# Side-chain swaps in a nanobody against a bacterial DUF309 protein

The target, a bacterial DUF309 domain-containing protein: MRHEDLQRGIAFFNHGEFLKCHDYFEELIPLVSGQDAEFLHGLIELAAACYHLKQGNVFGARYLLTSAIDLFTPCRPSYQGFDIEGLLAQIERCRLLTDGLEDDEDIGFDESHLPQIHRK

The starting binder, a 120-residue nanobody: QVQLQESGGGLVQAGGSLRLSCAASGSLSAFKMVDWDRQAPGKQRELVATITEKGTTNYADSVKGRFTISRDNAKNTVYLQMNSLKPEDTAVYYCNALLALSLFNYYQYWGQGTQVTVSS

Predicted structure:
């Protein structure tokens, strides 16, 4: 996997363009394998989760956050120059915020509560 | 449509145990997540335990170490083993299940609830 392709998709994520991030990495999935594919699946699921959180769709988001944690855990502490340990802490905080909430399209998550993917 | 049926509730003395079951009336091969929630009189519903299709579990702090969620895929049934029960665990317990058609299209199904009463 080219590092430039990874950086481009992560830039979509960090700018809150979650659907663009999702679509970008979905097109790369057939071109990668092994740990790279697992990492991209984690990014795809995290982007979808954040999209849902902004829409107030917390049940689907909580599943996606849990699944993304599982996909990123083997990538600790860092992967391809990105801080995965820090990312996992942020995702877990997001997941805990969804506990006991119901879907409510009028109450979306503020972007300040959503994860950011940092370079190491 | 999928229907969920809880069973196993009842009256038990403090310190005792109960095992709740959540069985579906249809094919559940695509359930991504099953939760147990509870609601005591005059309180908000709270998440108790969750299990994903990959077997990842999460628990509310109030039940950690006492409750265990498990899944029997062959029977399409999710269980909640409740040990060391306390009067504070008295509530109606609901299972709910998340069916995913895609990363962006989820359906959530709820059971009718089963009463658990823990006497001192």
């Amino acid at each position: 996997m080219r590092h430039e392709d990874l950086q481009r998709g992560i830039a979509f994520f960090n700018h809150g363009e979650f659907l663009k991030c999702h679509d970008y990495f979905e097109e790369l999935i057939p071109l990668v394998s092994g740990q790279d594919a697992e990492f991209l699946h984690g990014l795809i699921e995290l982007a979808a989760a954040c999209y849902h959180l902004k829409q107030g769709n917390v049940f689907g988001a909580r599943y996606l956050l849990t699944s993304a944690i599982d996909l990123f855990t083997p990538c600790r502490p860092s992967y391809q120059g990105f801080d995965i340990e820090g990312l996992l802490a942020q995702i877990e905080r997001c997941r805990l915020l969804t506990d006991g909430l119901e879907d409510d399209e009028d109450i979306g998550f503020d972007e300040s509560h959503l994860p950011q993917i940092h370079r190491k | 449509q999928v229907q969920l049926q809880e069973s196993g509730g009842g009256l038990v003395q403090a310190g005792g145990s109960l095992r709740l079951s959540c069985a579906a009336s249809g094919s559940l091969s695509a359930f991504k997540m099953v939760d147990w929630d509870r609601q005591a009189p005059g309180k908000q519903r709270e998440l108790v335990a969750t299990i994903t299709e990959k077997g990842t579990t999460n628990y509310a702090d109030s039940v950690k170490g006492r409750f265990t969620i498990s899944r029997d895929n062959a029977k399409n049934t999710v269980y909640l083993q409740m040990n060391s029960l306390k009067p504070e665990d008295t509530a109606v317990y609901y299972c709910n299940a998340l069916l995913a058609l895609s990363l962006f299209n989820y359906y959530q199904y709820w059971g009718q609830g089963t009463q658990v009463t823990v006497s001192s």

The site is mostly helical. The nanobody's CDR3 loop covers a surface formed by target L19, H22, A48, Y51 and H52, and a neighboring stretch carrying F59, G60, Y63 and L64. CDR1 and CDR2 also meet target Y63, while the target's charged R62, D70, R95 and E102 offer polar partners nearby.

Residues are numbered sequentially along each chain, without an antibody numbering scheme. All structures and binding outcomes here are computed, not measured.

## Trial 1: D35F, L98I and Y106R

The short version for these swaps: predicted binding is much worse than for the starting design. Originally, binder D35 forms a salt bridge with target R62, L98 rests on target F59 and Y63, and Y106 lies against target H52, G60 and L64. The variant cannot be placed reliably, so its contacts are unknown. Losing both a charge pair and an aromatic ring is a plausible cause. The starting design stays.

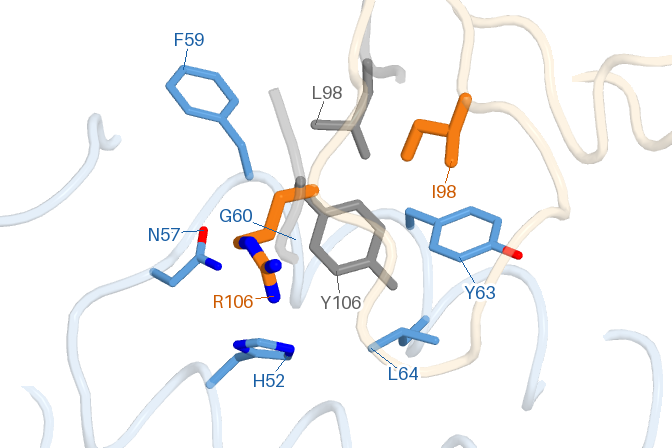
Binder swaps Y106R and L98I near target H52, F59, Y63 and L64, with old side chains in gray, new ones in orange and target residues in blue. The close-ups each come from a single predicted structure, whose polar contacts are dashed; some don't hold up in repeat predictions, and the text doesn't count them.

## Trial 2: L98V, L103T and Q108R

Set against the starting design, this variant is predicted to bind tighter. Binder V98 still touches target F59 and Y63. T103 keeps the backbone hydrogen bond to target H52, adds a hydrogen bond to H22, and reaches E45 and L64. Binder R108 stays on target F59 and gains a salt bridge with E102, though it approaches the target's positive R62.

The new polar pairings may outweigh that repulsion and the loss of binder E53's hydrogen bond to target Y63, but no swap is tested alone. All three carry forward.

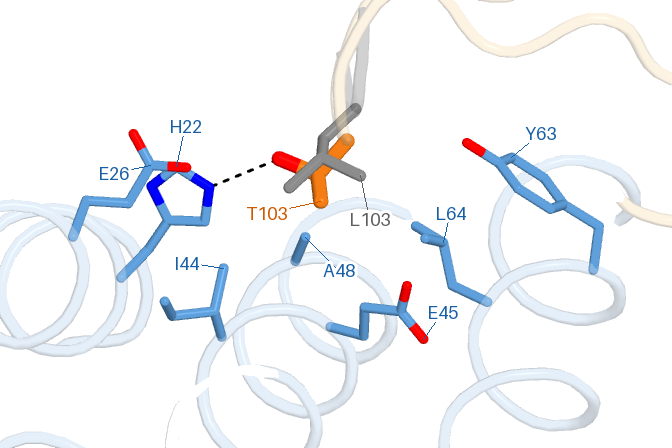
Binder swap L103T among target H22, E45, A48 and L64.

## Trial 3: K54A, V98L and F104L

Once these swaps are made, the binder is expected to grip far more loosely than the best design so far. Alanine at 54 gives up a salt bridge with target E38, and leucine at 104 no longer reaches target Y51, while L98 adds contact with target G60. These shifts do not clearly account for so large a drop. The variant is set aside.

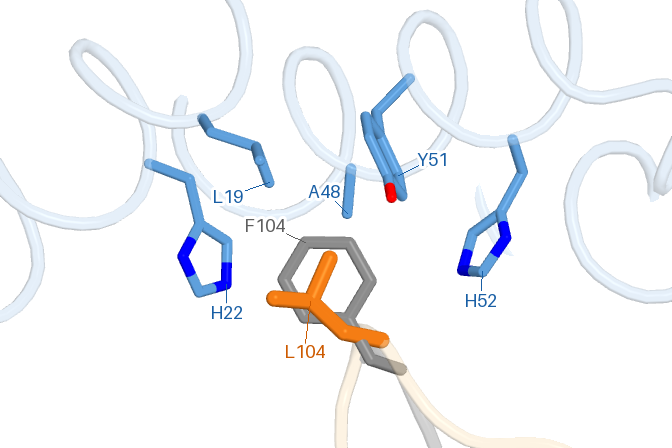
Binder swap F104L beside target L19, H22, A48 and Y51.

## Trial 4: E53D, V98L and A100M

With these swaps, the binder is expected to bind more tightly than the best design so far. Binder E53 has no lasting contact, whereas the shorter D53 touches and hydrogen-bonds to target Y63. L98 adds target G60 to its contacts. Where A100 reaches only target Y63, M100 extends across G60, Y63 and L64.

The larger nonpolar side chains plausibly fill space along this helix, although the credit belongs to the set. This variant becomes the best design so far.

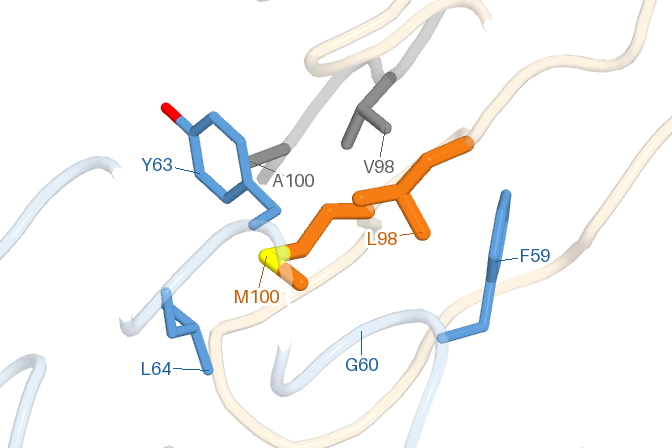
Binder swaps V98L and A100M against target F59, G60, Y63 and L64.

## Trial 5: N58T, S102T and F104L

This variant's predicted grip is about the same as that of the best design so far. Binder N58 hydrogen-bonds to target R95, which T58 only grazes. Position 102 has no stable partner before or after. L104 covers target L19, H22, A48 and Y51 as phenylalanine does, suggesting that an aliphatic side chain can serve here. The swaps are not kept.

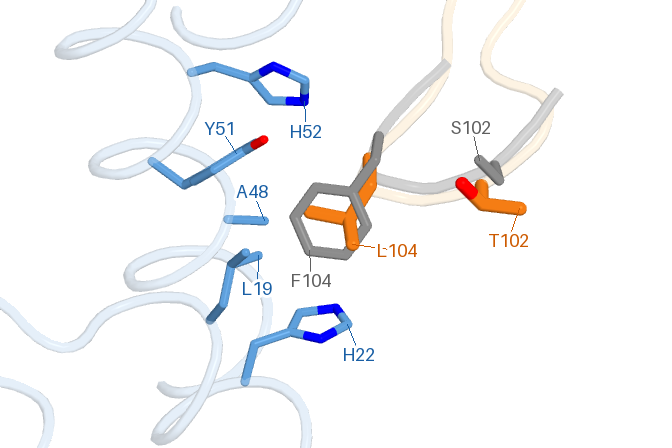
Binder swaps F104L and S102T, shown with target L19, H22, A48 and Y51.

## Trial 6: D35Y, T103I and Y106R

In short, binding is predicted to be much worse than for the best design so far. In that design, binder Y106 lies against target H52, N57, F59 and G60, and hydrogen-bonds to target D103 and the backbone of N57 and G60. Flexible arginine may be unable to reproduce this fit. D35Y also removes the charge that pairs with target R62, and T103I adds bulk near target L64. No dependable model of the complex emerges, and the variant is dropped.

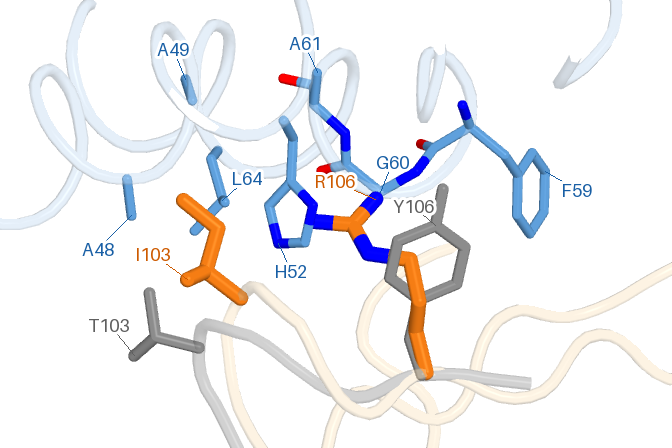
Binder swaps Y106R and T103I, laid onto the earlier design's pose near target H52, F59, G60 and L64.

## Trial 7: K54A, F104L and Y107E

This variant and the best design so far are predicted to bind about equally. Binder K54 has no persistent contact in this background, so alanine, which just brushes target D70, appears to sacrifice little. L104 retains phenylalanine's partners, and neither tyrosine nor glutamate at 107 engages the target steadily. Nothing carries forward.

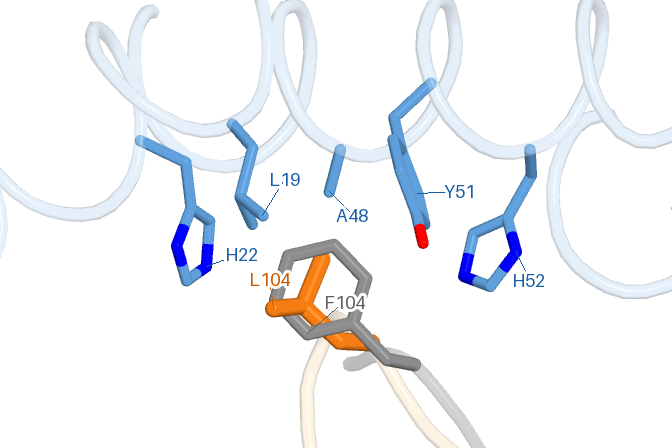
Binder swap F104L facing target L19, H22, A48 and Y51.

## Trial 8: K54A, N58T and F104L

After these swaps, the modelled binder holds on about as tightly as the best design so far, which stays in place. A54 skims target D70, T58 loses the hydrogen bond to target R95, and L104 loses target Y51. Those lost contacts seem dispensable, though a new hydrogen bond from binder T103 to target H22 may compensate. K54A and F104L also appear in the large predicted loss of trial 3, so their effect may depend on the surrounding sequence.

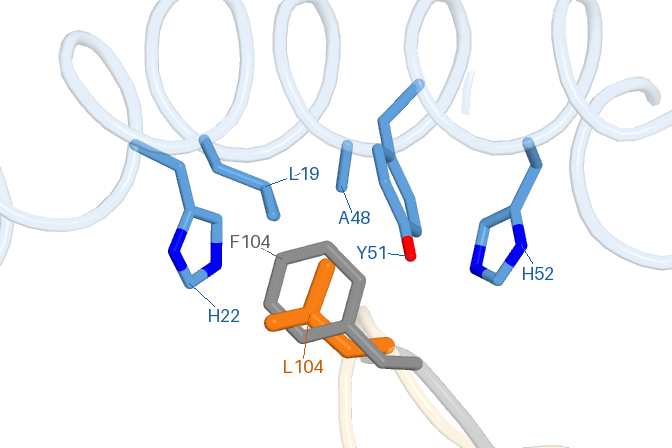
Binder swap F104L with target L19, H22, A48, Y51 and H52.

## Trial 9: M33Y, N96Q and T103V

With these swaps, the binder is expected to bind much less tightly than the best design so far. Binder M33 touches target F59, R62 and Y63. Y33 loses R62, and binder T50's hydrogen bond to that arginine also disappears. Q96 makes fuller contact with target F59, while V103 keeps the backbone bond to target H52 and adds A48. Disturbance around target R62 may contribute, as may the loss of binder Y106's bond to the backbone of target N57. The swaps are discarded.

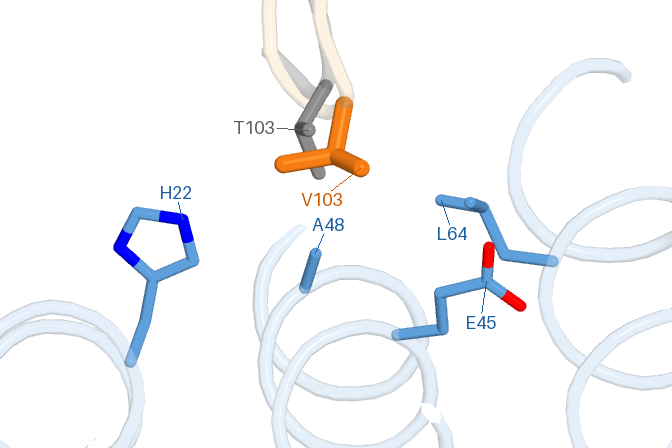
Binder swap T103V near target H22, E45, A48 and L64.

## Trial 10: K32Y, T52R and Y106Q

The computed grip is far looser than that of the best design so far. Binder K32 and T52 both touch target Y63, where bulkier replacements could cause crowding. Glutamine at 106 can form hydrogen bonds but has no ring to lay over target G60. These remain inferences, because the variant's position on the target is uncertain. It is not retained.

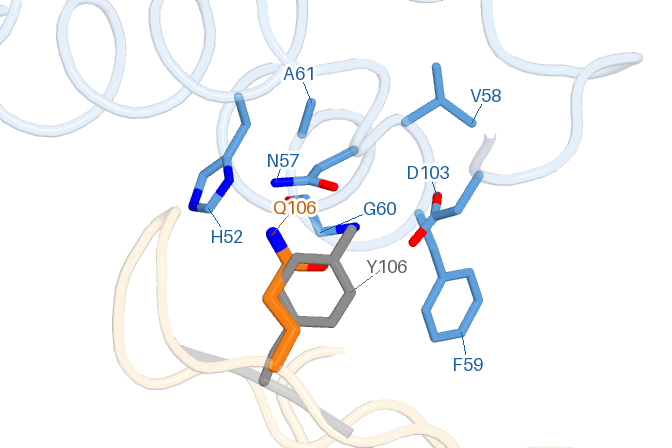
Binder swap Y106Q, overlaid on the earlier design's pose beside target H52, N57, F59, G60 and D103.

## Trial 11: N58S, A97G and Y106S

The short version here: predicted binding is far weaker than for the best design so far. Binder S106 only grazes target G60, giving up tyrosine's packing and hydrogen bonds. S58 loses target R95, and G97, like alanine, scarcely meets target F59. Since the R95 bond is lost without evident cost in trials 5 and 8, Y106S is the leading suspect, though glycine might also loosen CDR3. None is kept.

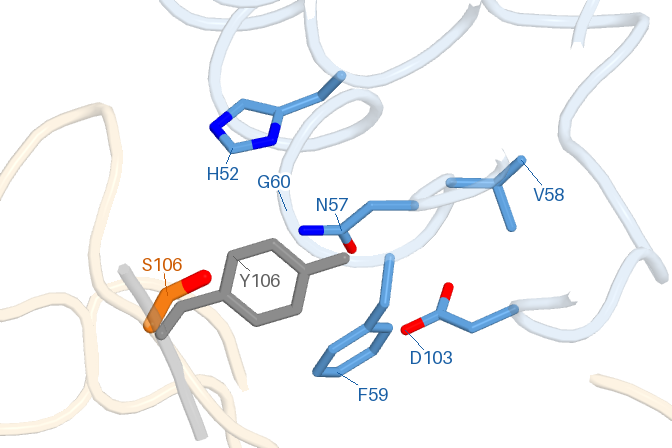
Binder swap Y106S near target H52, N57, F59, G60 and D103.

## Trial 12: D35Y, T52P and L98I

Compared with the best design so far, this variant is predicted to bind much more weakly. It has no trustworthy bound arrangement, leaving only the old contacts as a guide. Tyrosine at 35 cannot make the salt bridge to target R62. Proline may distort CDR2 beside target Y63, and beta-branched isoleucine may fit differently against target F59, G60 and Y63. The variant is set aside.

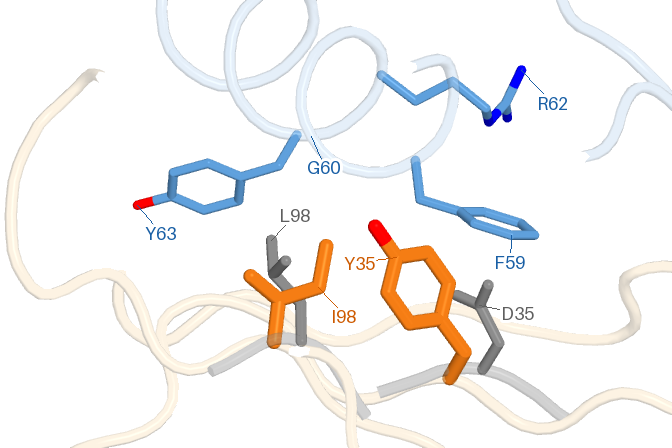
Binder swaps L98I and D35Y with target F59, G60, R62 and Y63.

## Trial 13: K32D, D35W and L98M

Once these swaps are made, the predicted hold is far looser than that of the best design so far. Binder W35 leans on target F59 instead of pairing with R62, and binder T50 loses its hydrogen bond to R62 as well. D32 still touches target Y63, while M98 keeps target F59 and Y63 but loses G60. Extra aromatic contact seems a poor exchange for the arginine's polar partners. The swaps are dropped.

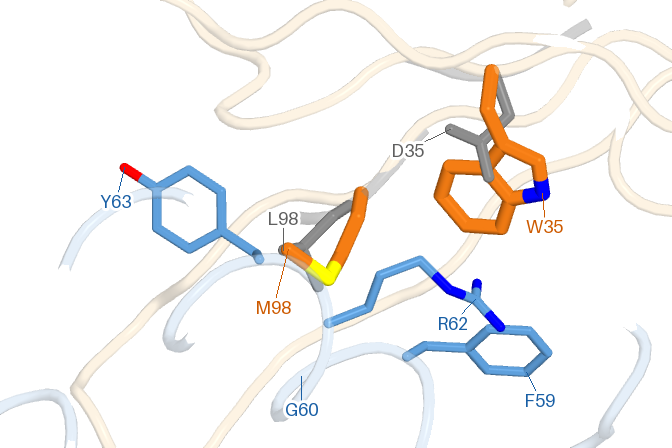
Binder swaps L98M and D35W beside target F59, G60, R62 and Y63.

## Trial 14: K32L, D35F and M100I

With these swaps, binding is expected to be much weaker than for the best design so far. They replace binder K32 on target Y63, the acid that pairs with target R62, and the methionine spanning target G60, Y63 and L64. The new contacts cannot be assigned with confidence, but an aromatic residue at 35 again accompanies a large loss. The variant goes no further.

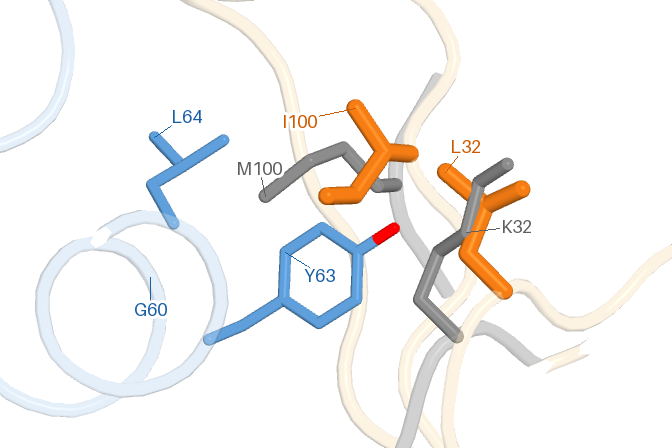
Binder swaps M100I and K32L near target G60, Y63 and L64.

## Trial 15: T57A, T103L and F104L

The modelled grip is neither appreciably tighter nor looser than that of the best design so far. Binder position 57 makes no sustained contact either way. L103 trades target L64 for E45 while preserving the backbone hydrogen bond to H52, and L104 keeps phenylalanine's contacts. The threonine hydroxyl at 103 therefore appears optional in this setting. The swaps are not adopted.

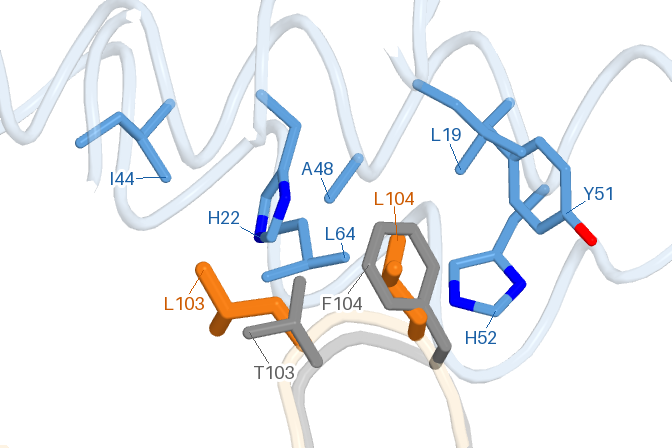
Binder swaps F104L and T103L among target L19, H22, A48, Y51, H52 and L64.

## Trial 16: T56I, Y106N and R108I

In brief, computed binding is far worse than for the best design so far. Binder I56 touches target T66 and D70 but loses the hydrogen bond to D70. N106 makes only a hydrogen bond to target N57 in place of tyrosine's network. I108 stays on target F59 without the salt bridge to E102, and binder R45 loses its bridge to E102 too. Any of these losses could contribute, and the variant is discarded.

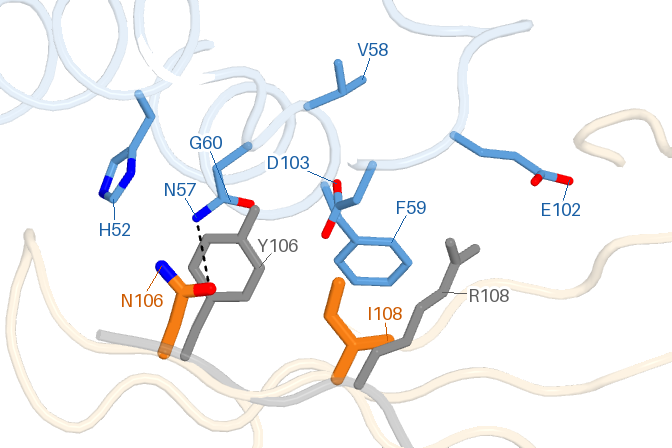
Binder swaps Y106N and R108I with target H52, N57, F59, E102 and D103.

## The resulting design: E53D, A100M, L103T and Q108R

The overall best design comes from trial 4: QVQLQESGGGLVQAGGSLRLSCAASGSLSAFKMVDWDRQAPGKQRELVATITDKGTTNYADSVKGRFTISRDNAKNTVYLQMNSLKPEDTAVYYCNALLMLSTFNYYRYWGQGTQVTVSS

It is predicted to bind far better than the starting nanobody. Position 98 has returned to its original leucine, leaving four net swaps.

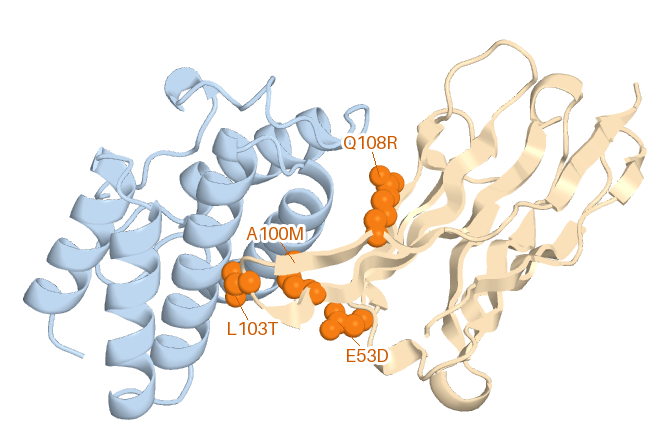
The final complex, with the target in pale blue, the binder in pale orange and the side chains that differ from the start as orange spheres.

## What this target wants from a binder

The predictions favor close packing along target F59, G60, Y63 and L64, supplied by binder M33, L98 and M100, with D53 hydrogen-bonding to target Y63. They also favor complementary charges: binder D35, supported by T50, against target R62, and binder R45 and R108 against target E102. Tyrosine at binder position 106 provides both a flat ring and hydrogen bonds around target N57 to G60.

In the final background, the predictions tolerate threonine or leucine at binder position 103, phenylalanine or leucine at 104, and the peripheral swaps K54A, T57A, N58T, S102T and Y107E.

They most consistently disfavor an aromatic residue at binder position 35 or the replacement of Y106, and every such variant is predicted to bind far worse. Because the swaps come in groups, these preferences are inferred from recurring patterns.